# Designing a minibinder for a LuxR-family regulator

The target is a LuxR-family transcriptional regulator from Clostridiaceae, possibly a single domain of it. The binding site is a mostly helical surface with adjoining loops, carrying both hydrophobic and charged side chains.

Target sequence: MIIENKKKEKLNETSSDYKIKKIIFFGLLLTNEKFNLTIRETQVLFEKYYRNSNGNEIAQKLNISQQTVKTHIKNVYSKLGVNSLKECRDLLKELLEKKD

The binder has 82 residues and three helices.

Starting design: SREEFVRAFEELFRELRRIAREKGLDYADELERLIRQFGKGMEKAREEYLEFLQEPREEQAERIMEEFMREFRRILRELREQ

Computed backbone of the complex, before any changes:
Amino acid sequence: MIIENKKKEKLNETSSDYKIKKIIFFGLLLTNEKFNLTIRETQVLFEKYYRNSNGNEIAQKLNISQQTVKTHIKNVYSKLGVNSLKECRDLLKELLEKKD
Amino acid sequence: SREEFVRAFEELFRELRRIAREKGLDYADELERLIRQFGKGMEKAREEYLEFLQEPREEQAERIMEEFMREFRRILRELREQ
């Protein structure tokens, strides 16, 4: 609910809240056999979803090229079956915040 | 090696749950989903144990899980040192 309103505000990377969210995010996405995401793809997705980072910021943080980030995003969207950031965000909200 | 991954994951998960409680952070639903999803995936792998090992996708999945466990341990260490 309040997560959407806080996506503009970058989370403090040293906070326990941020670190626990990161572990849960990685765990739920990497153990989901339907998506088959790599750790690198999941790292890029985490930066996009929780930090709203642009390609240049992600490239600098992960020490990879901007073209590599672009390729990872394209692969992530394909593996998730989405075609836009909005669709991606909606899917992640369902996976991370809503349970059956 | 898969049983080693299961045991290692469960140990780290219990520690994460304990730390979250100590810090007053409410992640109960998310943590329950994580352990249930992990257990469900491991139940399928257990039934297809030998077949899973014979496929290239098995090696790729194992590598991914090793990287995840490494990251999991690193973040937990940082949480404990706070």

All structures and binding outcomes here are computer predictions, not measurements. Each trial mutates the best design so far and is compared with it. Target residues are always labelled as such, and all others belong to the binder.

## Trial 1

Q: Rate F38R with E78D: helps, hurts, or neutral?

A: It hurts predicted binding badly. F38, in helix 2, originally grazes target T31, while E78, in helix 3, packs against target K19 and forms a salt bridge with it. The variant cannot be placed reliably on the target. The shorter aspartate may miss the lysine, or arginine may disrupt the packing around position 38.

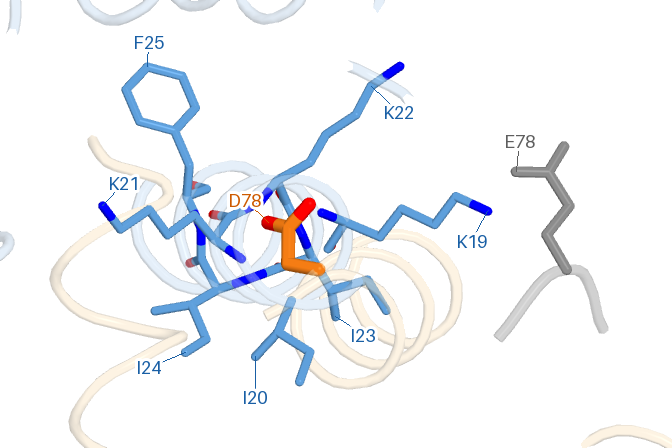
E78D overlaid on the earlier pose near target K19 and K22, with the old side chain gray, the new one orange and target residues blue. Here and below, any dashes link polar atoms that lie close in one sampled model; the description keeps to bonds found in a majority of the models.

## Trial 2

Q: Is L25Y with R36W likely to strengthen binding?

A: No, it is predicted to weaken it greatly. Loop residue L25 rests against target S16, while R36, in helix 2, has no lasting partner on the target. No dependable complex emerges with the two aromatics, so crowding is only a guess.

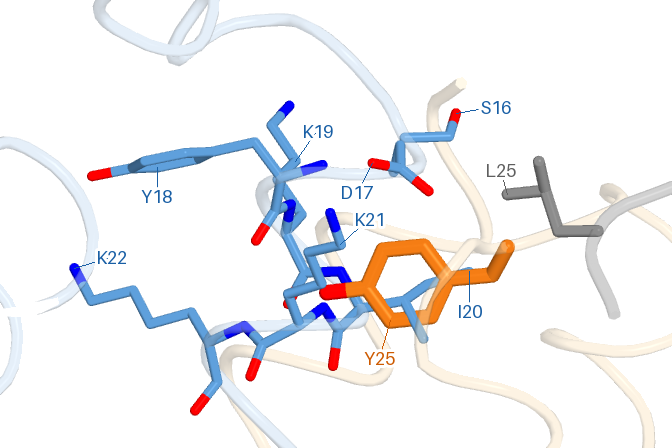
L25Y overlaid on the earlier pose, near target S16, D17 and I20.

## Trial 3

Q: Does the variant with G41M and I64N hold on to the target more tightly?

A: Seemingly yes, by prediction, and both mutations are carried forward. In helix 2, M41 reaches target T31, where glycine offers no side chain. In helix 3, I64 only brushes target L30 and L37, whereas N64 hydrogen-bonds to the backbone of both and packs against target L30. An amide plausibly suits this exposed backbone, though either mutation could supply the gain.

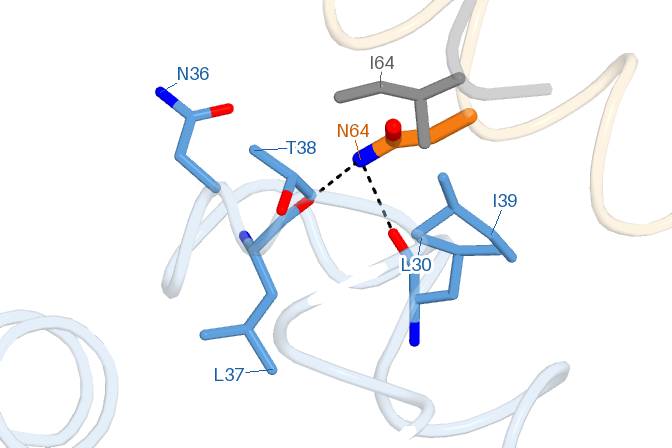
I64N beside target L30, N36 and L37.

## Trial 4

Q: Does the variant with A61I and L79N gain or lose affinity for the target?

A: It loses much of its predicted affinity and has no trustworthy binding mode. Both positions lie in helix 3, with A61 against target E33 and L79 against target S16 and K19. Isoleucine may be too bulky, or asparagine too polar to replace leucine's packing.

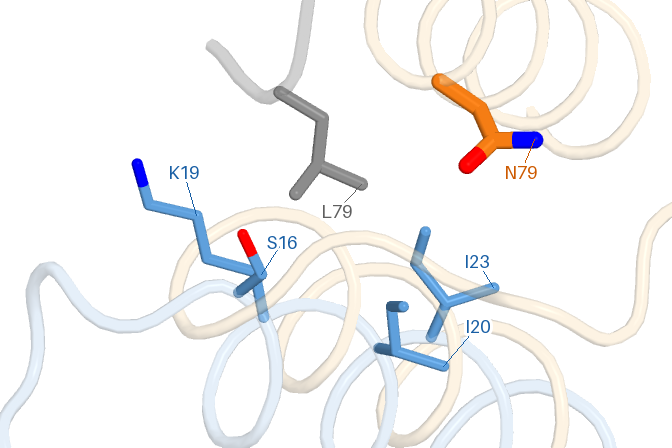
L79N overlaid on the earlier pose, near target S16, K19 and I20.

## Trial 5

Q: Rate L16Q with F72Q: helps, hurts, or neutral?

A: It hurts severely in the prediction, leaving the binder's placement uncertain. L16, in helix 1, contacts target I20 and I23, and F72, in helix 3, also meets target I23. Polar glutamines are probably poor cover for these isoleucines, whose side chains offer no hydrogen bonds.

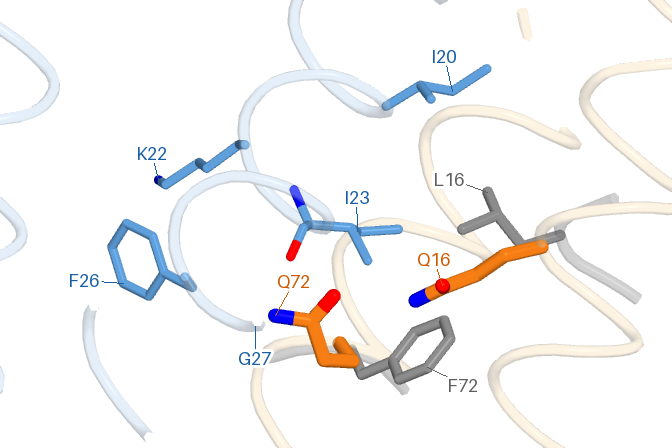
L16Q and F72Q overlaid on the earlier pose, near target I20, I23 and F26.

## Trial 6

Q: Is K23Y with L25N likely to strengthen binding?

A: No, modelled binding is far weaker, with no convincing arrangement of the complex. K23, in helix 1, and L25, in the following loop, both lean on target S16. Together with trial 2, this suggests that L25 matters, but neither trial changes it alone.

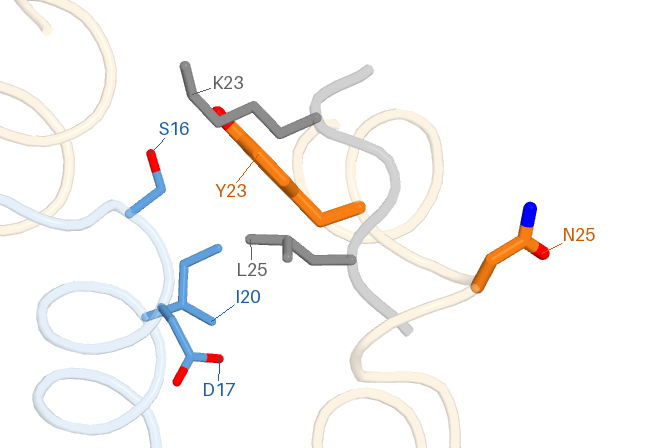
K23Y and L25N overlaid on the earlier pose, near target S16, D17 and I20.

## Trial 7

Q: Does the F52G variant hold on to the target more tightly?

A: Seemingly yes; its computed grip improves, and F52G joins the best design so far. Neither residue at this loop position makes steady contact with the target, and R33 loses its packing against target L28. The contacts do not explain the gain, though glycine might let the loop relax.

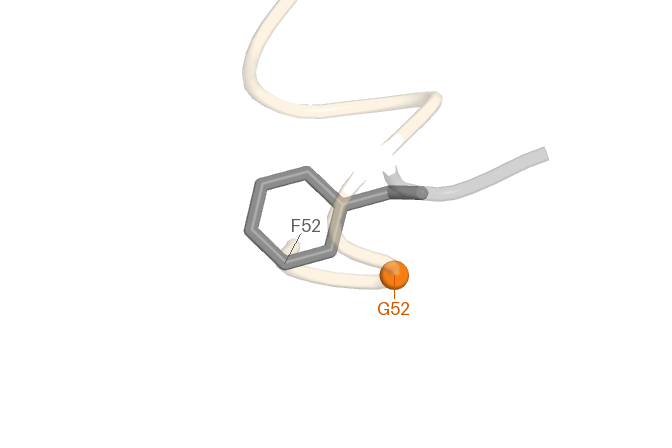
F52G, with no target residue close enough to show.

## Trial 8

Q: Tell me whether the E32D variant gains or loses affinity for the target.

A: Neither; predicted affinity is about the same, and E32 stays. The mutation shortens a helix 2 side chain while preserving its charge, and neither version engages the target.

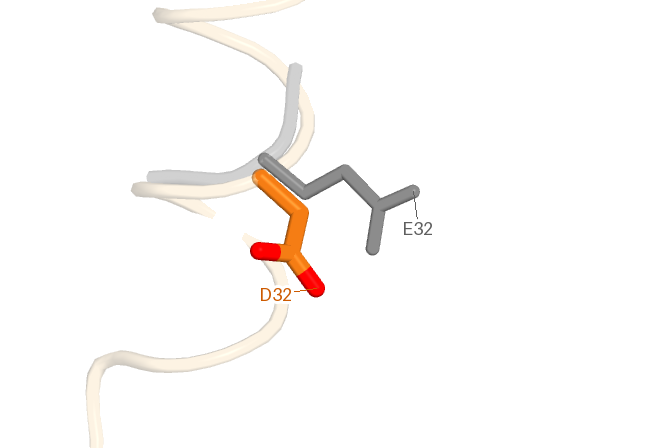
E32D, with no target residue in drawing range.

## Trial 9

Q: Rate R57G: helps, hurts, or neutral?

A: Neutral, as predicted, so it is not kept. R57, in helix 3, has no stable target contact. Glycine just skims target N36, and N64 picks up packing against target L30, apparently too little to matter.

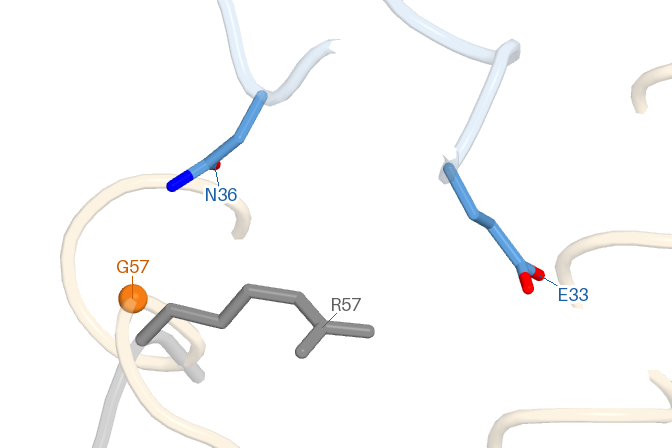
R57G near target E33 and N36.

## Trial 10

Q: Is I35R with Y49S likely to strengthen binding?

A: Yes, stronger binding is expected, and both are carried forward. Neither helix 2 position contacts the target steadily before or after, so the effect seems indirect. R33 regains packing against target L28, and N64 gains packing and a backbone hydrogen bond at target L30, as seen in trial 3. Meanwhile L16 leaves target I20, and Q37 loses its hydrogen bond to target T31 and its packing against target N32. The binder may be settling differently.

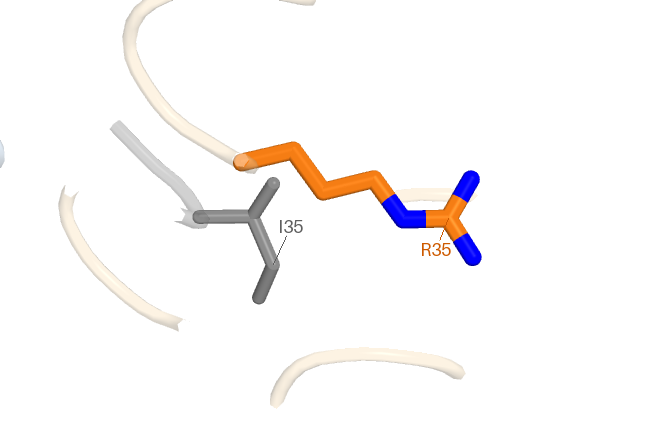
I35R, with no target residue near enough to draw.

## Trial 11

Q: Does the variant with Y27K and M41Y hold on to the target more tightly?

A: Seemingly not; its predicted grip loosens drastically, and no reliable complex forms. Loop residue Y27 hydrogen-bonds to target D17 and lies across target I20, K21 and I24. Lysine could pair with the aspartate but lacks the broad ring. Tyrosine may also fit against target T31 less readily than flexible M41.

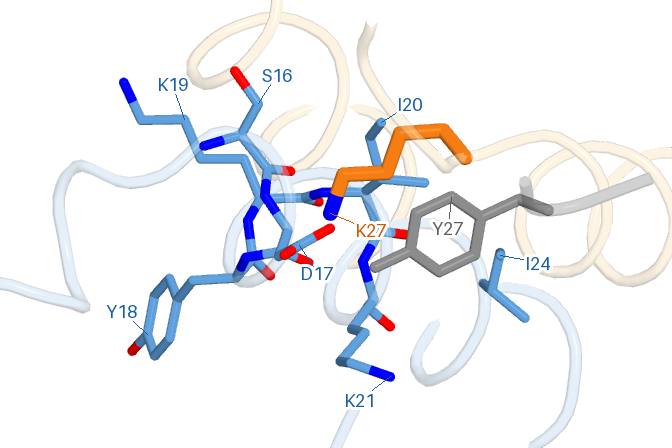
Y27K overlaid on the earlier pose, near target D17, I20, K21 and I24.

## Trial 12

Q: Does the variant with R33E and K44L gain or lose affinity for the target?

A: It loses predicted affinity. In helix 2, R33 packs against target L28 and hydrogen-bonds to the backbone of target E97 and K98. Glutamate cannot donate those bonds and only grazes target L28. K44L trades a salt bridge with target E33 for simple packing. Either loss could be responsible.

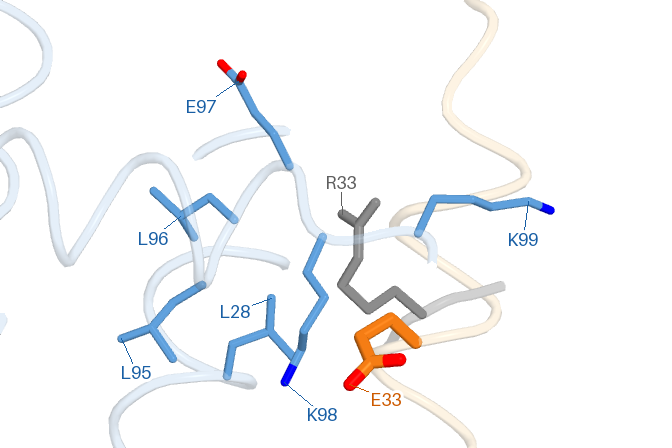
R33E near target L28, E97 and K98.

## Trial 13

Q: Rate Q60S with R74V: helps, hurts, or neutral?

A: It hurts modelled binding. In helix 3, Q60 brushes target N36 and R74 sits near the like-charged target K22, while neither replacement keeps a contact. Removing repulsion sounds useful, but N64 lets go of target L30 and Q37 stops packing against target L28. These losses may outweigh new contacts with target T31 and T38.

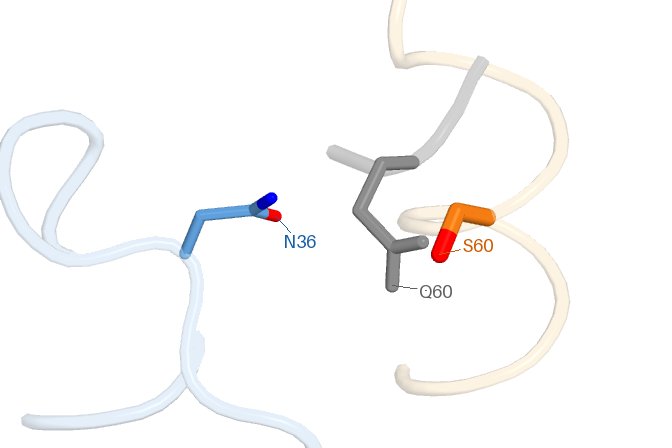
Q60S beside target N36.

## Trial 14

Q: Is F68L likely to strengthen binding?

A: No, it is expected to weaken it sharply. From helix 3, F68 spans target I23, F26, G27 and T31, whereas leucine reaches only target F26 and L30. N64 also loses target L30, and M65 loses target T31. Despite some new contacts elsewhere, a smaller hydrophobic group seems unable to replace the flat ring, which may fill the space over target G27.

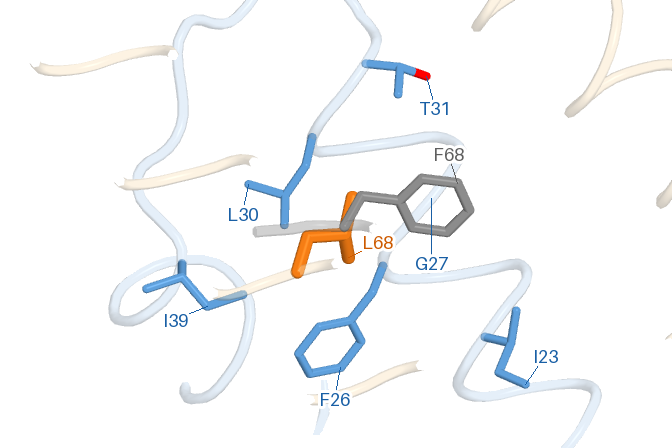
F68L among target I23, F26, G27, L30 and T31.

## Trial 15

Q: Does the N64A variant hold on to the target more tightly?

A: Seemingly not; its computed grip is far looser. Alanine loses the hydrogen bonds to the backbone of target L30 and L37, and M65 and F68 both slip off target T31. This single mutation supports the idea that the amide anchors helix 3, a job that neither alanine nor the original isoleucine can do.

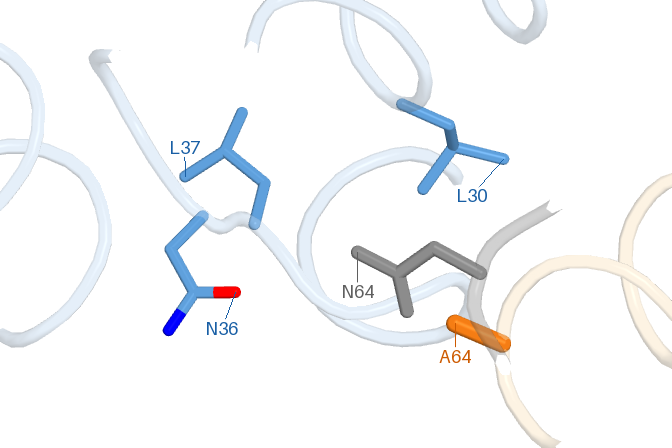
N64A beside target L30, N36 and L37.

## Trial 16

Q: Tell me whether the variant with Q37R and G39A gains or loses affinity.

A: Neither; predicted affinity is essentially unchanged, and the pair is not kept. In helix 2, arginine packs against target L28 as Q37 does, but its hydrogen bond goes to the backbone of target L95 instead of target L28, perhaps an even trade. Position 39 stays out of contact.

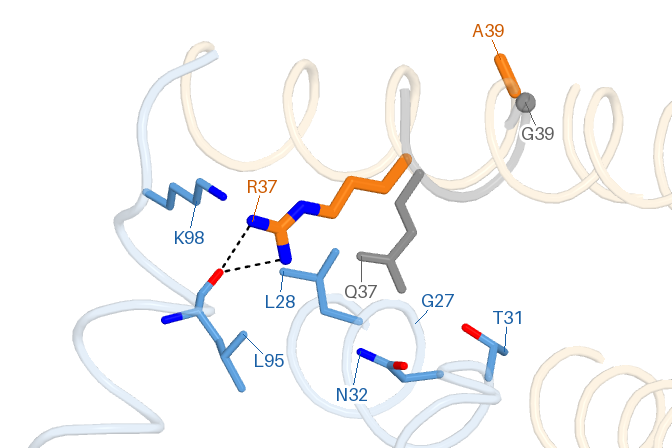
Q37R and G39A, with target L28, T31 and L95.

## Trial 17

Q: Rate F9G with K40R: helps, hurts, or neutral?

A: It hurts predicted binding. Neither position holds a target contact before or after, yet R33 and Q37 stop packing against target L28, and F68 leaves target T31. Q37 does gain hydrogen bonds to target T31, and L16 regains target I20. Glycine may destabilize helix 1, although K40R in helix 2 cannot be ruled out.

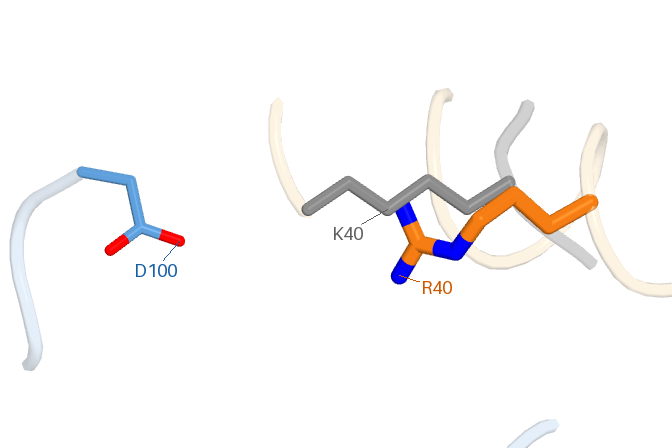
K40R near target D100.

## What the predictions favor

The best design overall comes from trial 10 and carries I35R, G41M, Y49S, F52G and I64N. Its predicted binding is far better than the starting design's, and its interface is modelled with confidence.

Final design: SREEFVRAFEELFRELRRIAREKGLDYADELERLRRQFGKMMEKAREESLEGLQEPREEQAERNMEEFMREFRRILRELREQ

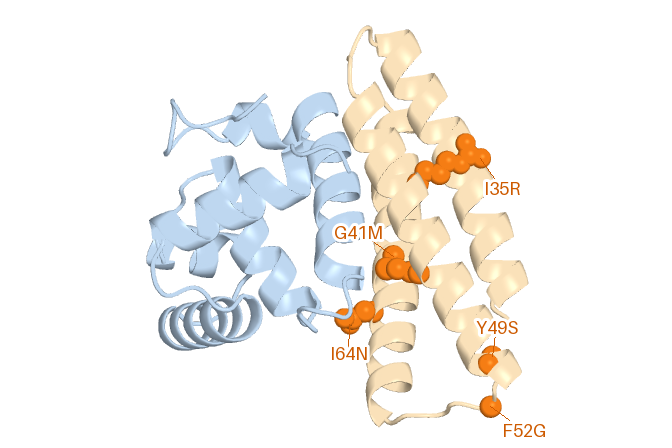
The final complex, with the target pale blue, the binder pale orange and side chains that differ from the start as orange spheres.

The predictions most clearly favor two features of helix 3, each tested alone: an aromatic ring at position 68 over target F26 and G27, and asparagine at 64 bonding to the backbone of target L30 and L37.

Paired mutations give less certain support to hydrophobic L16, L25, F72 and L79 along target S16 to I23, with Y27 supplying both a ring and a hydrogen bond. They also point to methionine at 41 against target T31, arginine at 33 for the backbone of target E97 and K98, and complementary charges, with K44 facing target E33 and E78 facing target K19.

The predictions argue against making the hydrophobic contacts polar, shrinking F68 or N64, or trusting one added bond, since Q37 bonds to target T31 in several poorer variants. They also favor exploring positions away from the target case by case: glycine helps at loop position 52, is neutral at 57, and accompanies a loss at 9 in helix 1.